# Designing a minibinder for a Eubacteriales SGNH hydrolase

The target is an SGNH hydrolase-type esterase domain-containing protein from Eubacteriales.

Target sequence: MEHTPNEGSKLIKKLANDRYTLYREINRELPMGGIILVGDSLVQNFPINELYNGSNRILNRGIFGSTTYDVINQLDDMANVLKPDTVIIWVGTNDFMPIVPHNAEKEVAKRIIDIADLVKLQKSNTKILILSLLPVNTSSHPKIYHDWLRGKDNDKLKNTNEEIERLCKLQNYEFLDLFSLFLDMNNQLQLNYTIDGTHINFAAYKVVFNLLKPYLQ

Starting binder: SRSFLDDLLDFFRRIGVSDDELDEFRELAERYGDNTAFILIAAIIRFPDDLKPGDYDELEDLLDDY

In silico complex, binder last:
Amino acid sequence: MEHTPNEGSKLIKKLANDRYTLYREINRELPMGGIILVGDSLVQNFPINELYNGSNRILNRGIFGSTTYDVINQLDDMANVLKPDTVIIWVGTNDFMPIVPHNAEKEVAKRIIDIADLVKLQKSNTKILILSLLPVNTSSHPKIYHDWLRGKDNDKLKNTNEEIERLCKLQNYEFLDLFSLFLDMNNQLQLNYTIDGTHINFAAYKVVFNLLKPYLQ
Amino acid sequence: SRSFLDDLLDFFRRIGVSDDELDEFRELAERYGDNTAFILIAAIIRFPDDLKPGDYDELEDLLDDY
């Protein structure tokens, strides 16, 4: 099945690219500064502006399915062009898909840090916050949509978060560990916080938002 | 009035997806609310063997109507 990806894969990539193109066009019309979130579907689905009642401009620039490679390739258009005051980075769980090259835990963690380094290269006083990867639920519970799991593994996710944290300490980046917060007694993503075992629900986004508040002033 | 999900499930029924599979998918898809692009992505991932090349043009057209 050599590089005729199924037609569904092409449509999904087109939809992601349409969103990227729209955000690039919007960003060209915006003033400098603000708070920008970059990442995948966890960012895209985050209703942060519904929850936020402050005066800062918060831009959601999440694109479903994004890997760390995608965020790196798109970073200038999604964030750096605006010289933001804060960038919140939440990406990496999709890097574990088998098709993604160089996806050992340390390699994924390094690319997450590379995103932060690239932001700081463009504006050295930008505040960086890196959010940990979340656990998944891989159980047989009927709520779990196994088609989303696509190479995700809680041991890999945990190990990746440990490396991200280590690198954040070395680079003096803020790291917010969400992983253990959302685990149940079986080390799975808590059912009451997830739609499908991979994506989180509004209750979980409220928890994340409350932890983000110090960074959204 | 018809939702995007109703039209999407009718499409998959027409191409041969069983009612049991569609009922199961509906329960999942309703959790995503009006996130039509995400519902479409979930369906494509769920039912890839039923889809043929021309079907993706029809699905894109369906999404554009909503």

All structures and binding effects described here are computed, not measured.

## 1. Position 60

Problem: The binder's Glu60 touches target Leu11 and forms a salt bridge with Lys14. True or false: changing glutamate 60 to alanine is predicted to cost binding.

Solution: False; predicted binding is retained, and the starting design remains the incumbent. Alanine gives up the salt bridge and only grazes Leu11, suggesting that this charge pair contributes little.

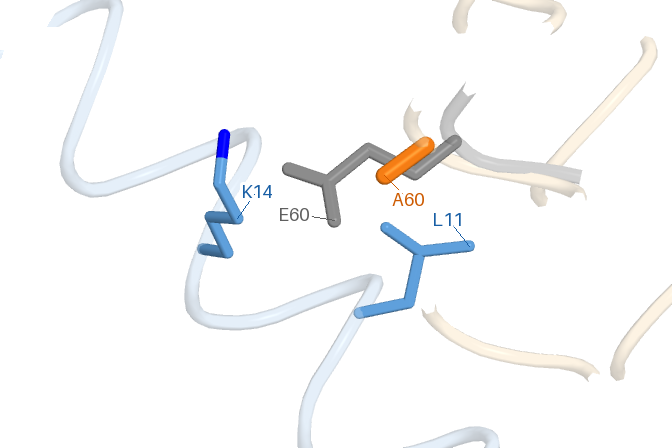
Glutamate 60 to alanine near target Leu11 and Lys14, with the old side chain gray, the new one orange and target residues blue. Here and below, any dashes link polar atoms that lie close in one sampled model; some don't hold up in repeat predictions, and the text doesn't count them.

## 2. Position 37

Problem: Ala37, in the binder's third helix, has no steady target contact. How does alanine 37 to glutamine look for binding?

Solution: Promising: predicted binding improves, and this variant becomes the incumbent. Gln37 lies against target Leu15 and hydrogen-bonds to Gln44, while binder Phe38 gains contact with target Ser41. The longer side chain probably helps by reaching surface that alanine cannot.

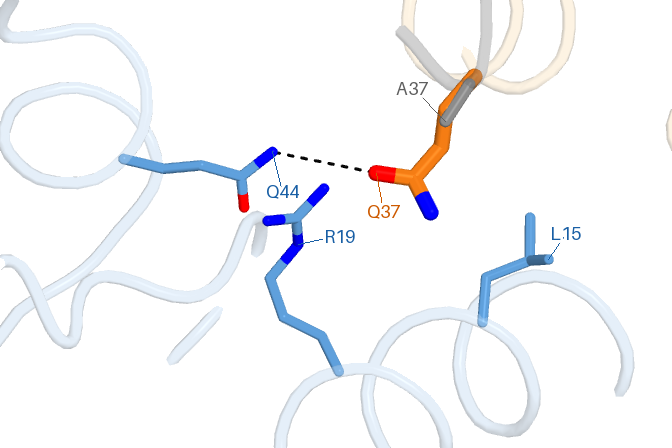
Alanine 37 to glutamine near target Leu15, Arg19 and Gln44.

## 3. Position 44

Problem: The binder's Ile44 rests on target Gly8 and Leu11. Tighter or looser binding after isoleucine 44 to tyrosine?

Solution: Looser, by prediction, so the incumbent stays. Tyrosine keeps both neighbors and adds Glu7. The contacts do not explain the loss, though the large ring may fit awkwardly against this target helix.

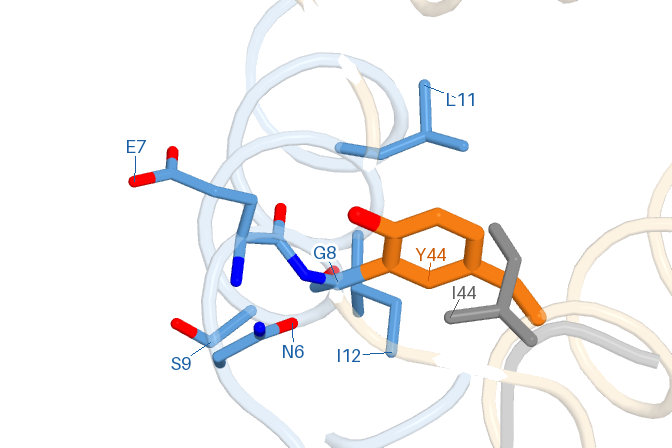
Isoleucine 44 to tyrosine near target Glu7, Gly8, Leu11 and Ile12.

## 4. Positions 41 and 53

Problem: The binder's Ile41 nestles among target Ile12, Phe64 and Trp148, and Pro53 touches target Glu7. True or false: isoleucine 41 to arginine with proline 53 to glutamate would lower predicted binding.

Solution: True, and the incumbent stands. Arg41 loses Trp148, Glu53 has no steady partner, and binder Gln37 leaves target Leu15. Placing a charge in a hydrophobic patch is a plausible cause, but either substitution could contribute.

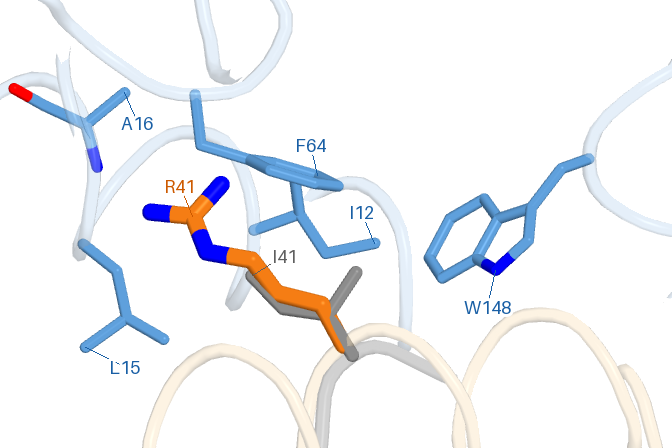
Isoleucine 41 to arginine near target Ile12, Phe64 and Trp148.

## 5. Positions 38 and 56

Problem: The binder's Phe38 contacts target Ser41, Phe64, Trp148 and His199. Its Tyr56 meets target Glu7, Gly8 and Leu11, hydrogen-bonding to the Gly8 backbone. How does phenylalanine 38 to histidine with tyrosine 56 to phenylalanine look?

Solution: Unremarkable, with predicted binding about unchanged and the incumbent kept. His38 holds the aromatic neighbors and trades Ser41 for a hydrogen bond to target Asn45. Phe56 keeps only Leu11, which binder Leu59 now also touches. Gains and losses may cancel.

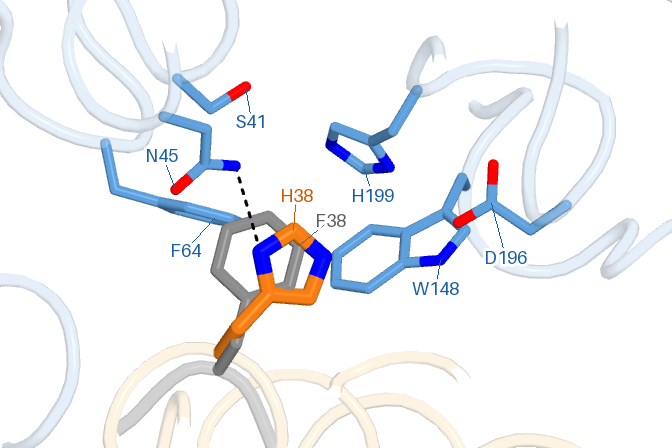
Phenylalanine 38 to histidine near target Asn45, Phe64, Trp148 and His199.

## 6. Position 37

Problem: The binder's Gln37 touches target Leu15 and hydrogen-bonds to Gln44. Tighter or looser after glutamine 37 to leucine?

Solution: Neither, really, in the prediction, so glutamine stays. Leucine loses the hydrogen bond but contacts both Leu15 and Phe64. Hydrophobic contact can apparently stand in for the polar one.

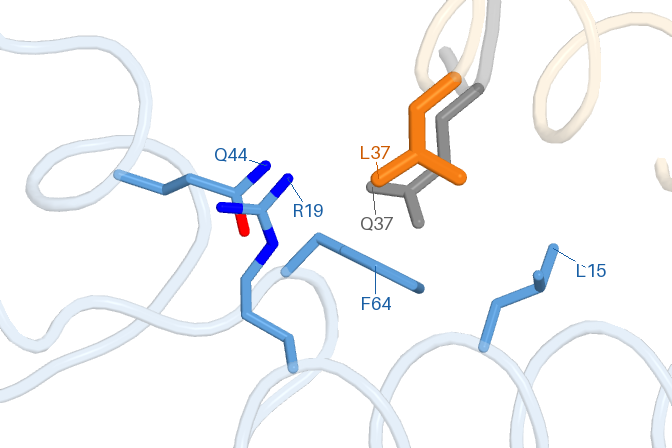
Glutamine 37 to leucine near target Leu15, Gln44 and Phe64.

## 7. Positions 25 and 28

Problem: In the binder's second helix, Phe25 brushes target Tyr145 and Leu28 leans on it. True or false: phenylalanine 25 to histidine with leucine 28 to alanine is expected to cost binding.

Solution: True; predicted binding falls, and the incumbent is kept. His25 still brushes Tyr145, Ala28 still touches it, and binder Ala42 joins them, so the contacts offer no clear explanation. Less hydrophobic bulk may weaken the ring's surroundings or the binder's own core.

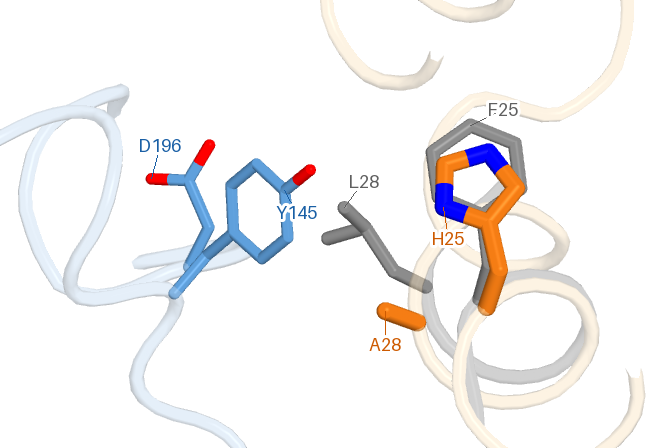
Leucine 28 to alanine and phenylalanine 25 to histidine near target Tyr145 and Asp196.

## 8. Positions 28 and 38

Problem: The binder's Leu28 meets target Tyr145, while Phe38 meets target Ser41, Phe64, Trp148 and His199. How does leucine 28 to isoleucine with phenylalanine 38 to methionine look?

Solution: Promising: computed binding improves, giving a new incumbent. Ile28 keeps Tyr145, binder Ala42 gains side contact with it, and Met38 keeps only His199. Contacts alone do not account for the gain. Flexible methionine may let the helix settle better, but neither substitution is tested separately.

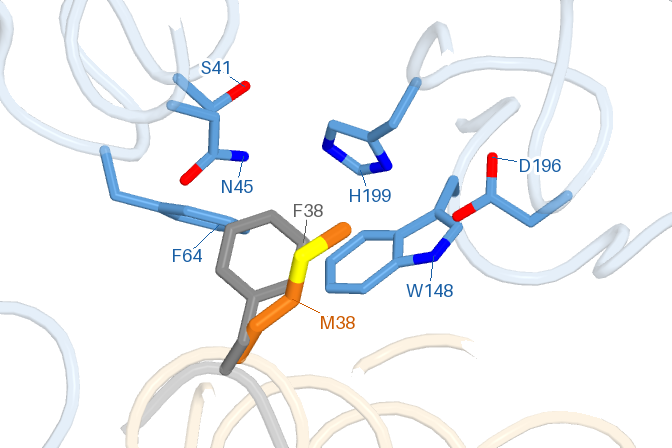
Phenylalanine 38 to methionine near target Ser41, Phe64, Trp148 and His199.

## 9. Position 45

Problem: The binder's Ile45 sits against target Asp147 and Trp148. Tighter or looser after isoleucine 45 to tyrosine?

Solution: Neither; predicted binding holds, as does the incumbent. Tyrosine also reaches target Ile12 and Arg150, but binder Arg46 loses its hydrogen bond to target Tyr145, perhaps offsetting the wider coverage.

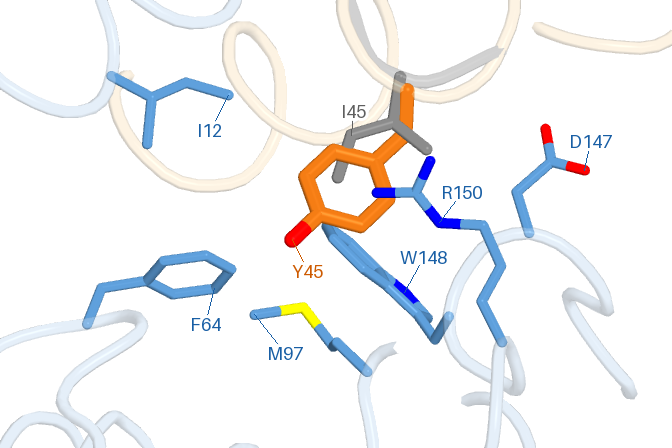
Isoleucine 45 to tyrosine near target Ile12, Asp147, Trp148 and Arg150.

## 10. Positions 46 and 63

Problem: The binder's Arg46 hydrogen-bonds to target Tyr145 and forms a salt bridge with Asp147. Its Leu63 touches target Leu15. True or false: arginine 46 to asparagine with leucine 63 to tryptophan would reduce modelled binding.

Solution: True, so the incumbent remains. Asn46 keeps Tyr145 but loses Asp147, Trp63 still meets Leu15, and binder Phe25 leaves Tyr145. The missing salt bridge is a likely factor, although tryptophan's bulk may also matter.

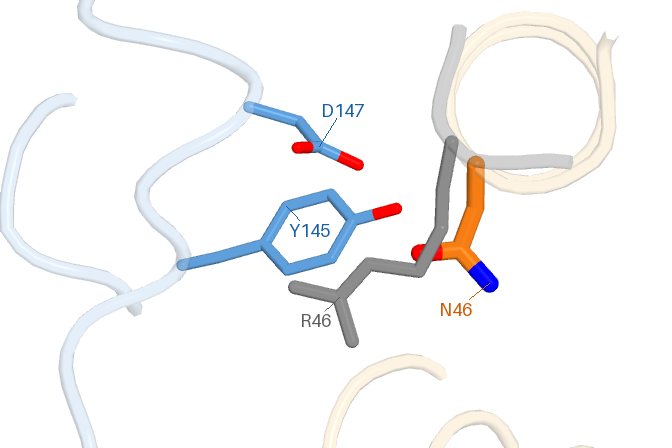
Arginine 46 to asparagine near target Tyr145 and Asp147.

## 11. Positions 44 and 46

Problem: The binder's Ile44 covers target Gly8, Leu11 and Ile12, while Arg46 engages target Tyr145 and Asp147. How does isoleucine 44 to glutamate with arginine 46 to tryptophan look?

Solution: Very poor; predicted binding deteriorates sharply, and the incumbent stays. Glu44 leaves Gly8 and Ile12, hydrogen-bonding to target Ser9 and the backbone of Lys10 and Leu11. Trp46 touches Tyr145 but loses the hydrogen bond and salt bridge. Binder Arg31 also loses its bond to the target's Ile195 backbone. The new polar contacts probably cannot repay the lost hydrophobic fit and charge pairing.

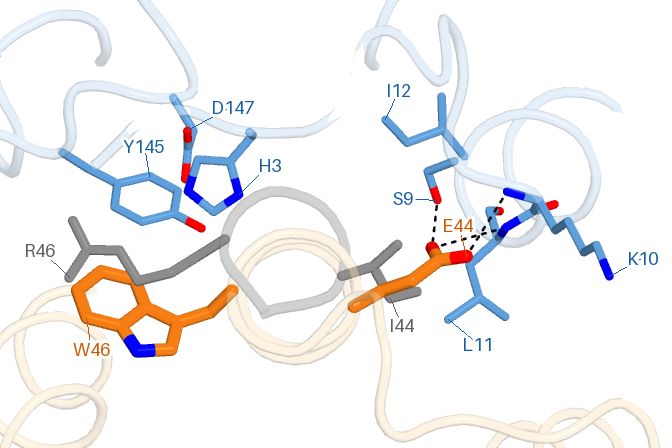
Isoleucine 44 to glutamate and arginine 46 to tryptophan near target Ser9, Lys10, Leu11, Tyr145 and Asp147.

## 12. Positions 6 and 37

Problem: The binder's Asp6 has no steady target partner, while Gln37 engages target Leu15 and Gln44. Tighter or looser after aspartate 6 to glutamate with glutamine 37 to leucine?

Solution: Neither, by prediction, and the incumbent carries on. Glu6 remains out of contact, and Leu37 touches only target Phe64. This again suggests that the Gln44 hydrogen bond is replaceable.

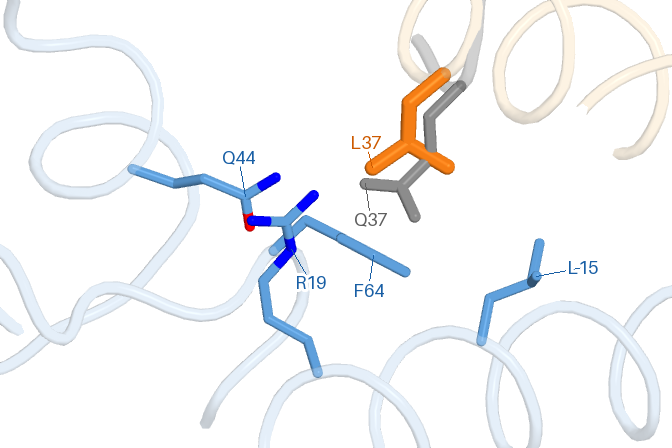
Glutamine 37 to leucine near target Leu15, Arg19, Gln44 and Phe64.

## 13. Position 19

Problem: Asp19, in the binder's second helix, makes no lasting target contact. True or false: aspartate 19 to glutamate is predicted to cost binding.

Solution: False; predicted binding is retained, and so is the incumbent. Glutamate carries the same charge and likewise finds no partner, which probably explains the indifference.

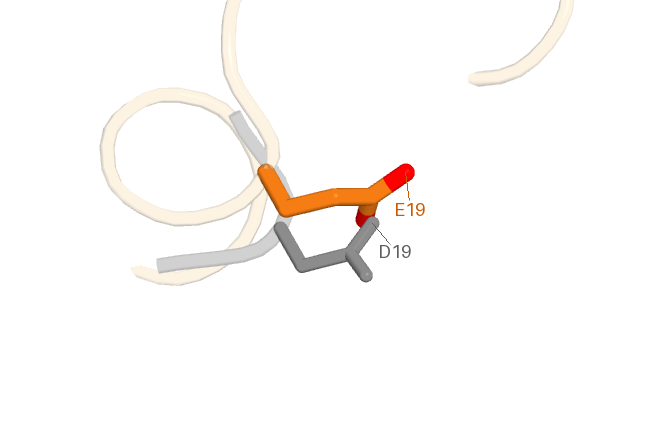
Aspartate 19 to glutamate, with no target residue close enough to draw.

## 14. Positions 32 and 37

Problem: The binder's Tyr32 hydrogen-bonds to target Trp148 and Asp196 and lies along Ile195. Its Gln37 engages target Leu15 and Gln44. How does tyrosine 32 to asparagine with glutamine 37 to tyrosine look?

Solution: Very poor, with a large predicted loss; the incumbent stands. Asn32 loses both hydrogen bonds and scarcely reaches Ile195. Tyr37 spreads across target Leu15, Arg19, Gln44 and Phe64 without a hydrogen bond. Binder Arg31 and Tyr56 also lose their bonds to the target backbone. Removing the Tyr32 anchor seems the likelier cause, though crowding at 37 could contribute.

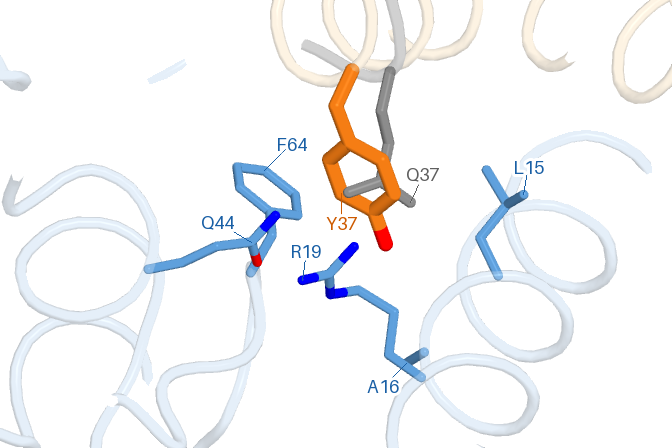
Glutamine 37 to tyrosine near target Leu15, Arg19, Gln44 and Phe64.

## 15. Positions 45 and 63

Problem: The binder's Ile45 contacts target Asp147 and Trp148, and Leu63 contacts target Leu15. Tighter or looser after isoleucine 45 to tyrosine with leucine 63 to tyrosine?

Solution: Tighter, by prediction, and this variant becomes the incumbent. Tyr45 adds target Ile12, Tyr63 keeps Leu15, and binder Met38 reaches target Phe64, although binder Arg46 and Tyr56 lose hydrogen bonds. Since Tyr45 alone makes little difference in variant 9, the gain probably involves Tyr63, by itself or in combination. Its ring may cover Leu15 better.

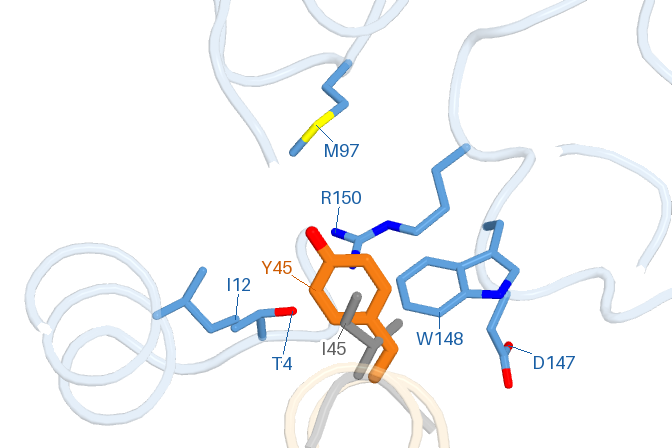
Isoleucine 45 to tyrosine near target Ile12, Asp147 and Trp148.

## 16. Positions 19 and 24

Problem: Neither Asp19 nor Glu24 of the binder steadily touches the target. True or false: aspartate 19 to glutamate with glutamate 24 to aspartate would weaken computed binding.

Solution: False; computed binding is about the same, leaving the incumbent in place. Both substitutions preserve charge and stay out of contact, so the target presumably notices neither.

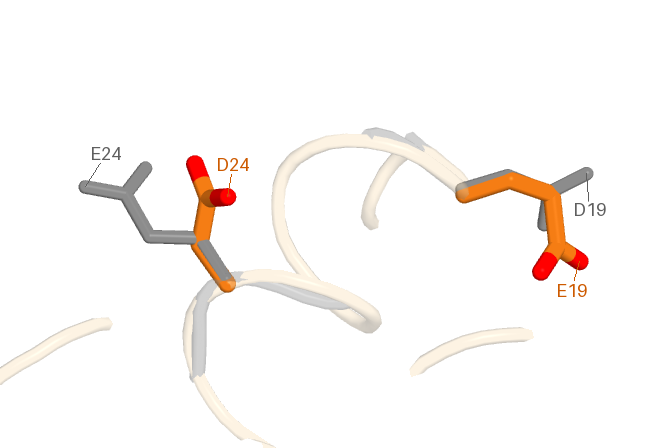
Aspartate 19 to glutamate and glutamate 24 to aspartate, with no target residue close enough to draw.

## 17. Position 64

Problem: Asp64, in the binder's fourth helix, has no steady target partner. How does aspartate 64 to arginine look?

Solution: Unremarkable, with predicted binding essentially unchanged and the incumbent retained. Arginine forms a salt bridge with target Asp18 but also approaches the positive Lys14. Attraction and repulsion may cancel.

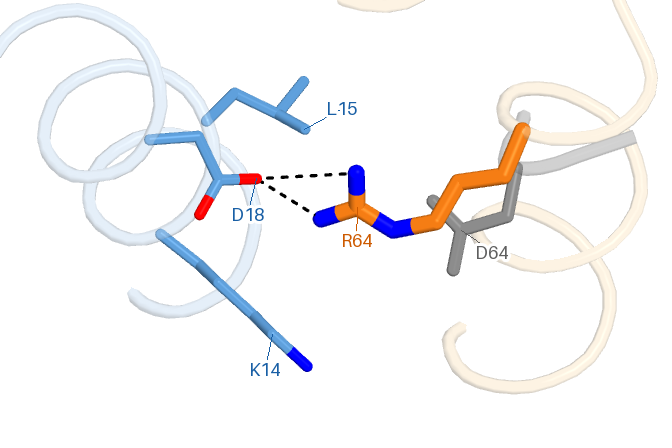
Aspartate 64 to arginine near target Lys14, Leu15 and Asp18.

## 18. Position 65

Problem: The binder's Asp65 makes no steady target contact. Tighter or looser after aspartate 65 to arginine?

Solution: Neither, according to the prediction, so the incumbent stays. Arginine finds no partner either, and the charge reversal is probably too remote to matter.

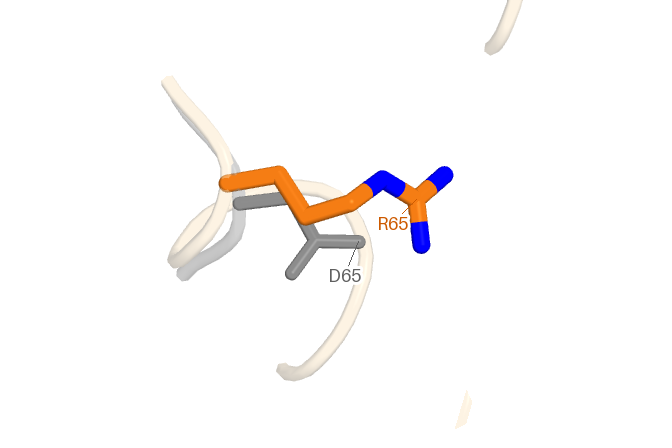
Aspartate 65 to arginine, with no target residue close enough to draw.

## The resulting design

Variant 15 is the best overall, carrying Ile28, Gln37, Met38, Tyr45 and Tyr63. It is predicted to bind far better than the starting design, with a confidently modelled interface.

Final binder: SRSFLDDLLDFFRRIGVSDDELDEFREIAERYGDNTQMILIAAIYRFPDDLKPGDYDELEDLYDDY

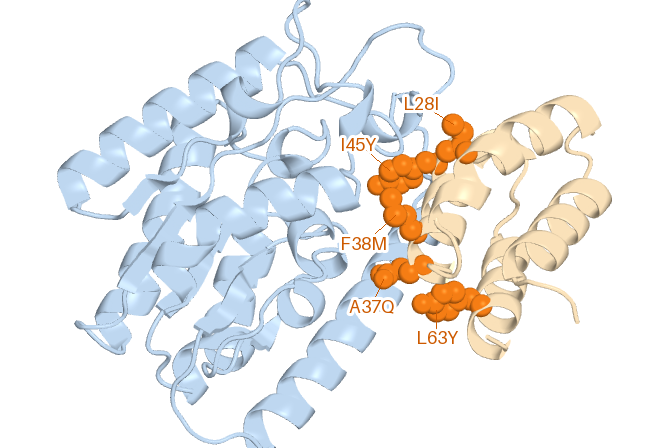
The final complex, with the target pale blue, the binder pale orange and side chains that differ from the start shown as orange spheres.

## What this target wants

The predictions favor a hydrophobic center on the binder's third helix. Met38, Ile41, Ile44 and Tyr45 together cover target Leu11, Ile12, Phe64, Trp148 and His199. Isoleucine is preferred at 41 and 44, while 45 accepts isoleucine or tyrosine. Target Tyr145 is surrounded by nonpolar binder residues, Phe25, Ile28 and Ala42, and target Leu15 is met by binder Gln37 and Tyr63. Leucine serves about as well as glutamine at 37.

Around this center, the predictions favor keeping the binder's polar anchors: Tyr32 hydrogen-bonded to target Trp148 and Asp196, Arg46 paired with target Asp147, and Arg31 bonded to the target backbone at Lys143 and Ile195. Charge changes at binder positions 60, 64 and 65 make little predicted difference.

The predictions disfavor tyrosine at 44. They also argue against charges at 41 or 44, less hydrophobic bulk at 25 and 28, and replacing Tyr32 or Arg46, although these cautions all rest on paired substitutions.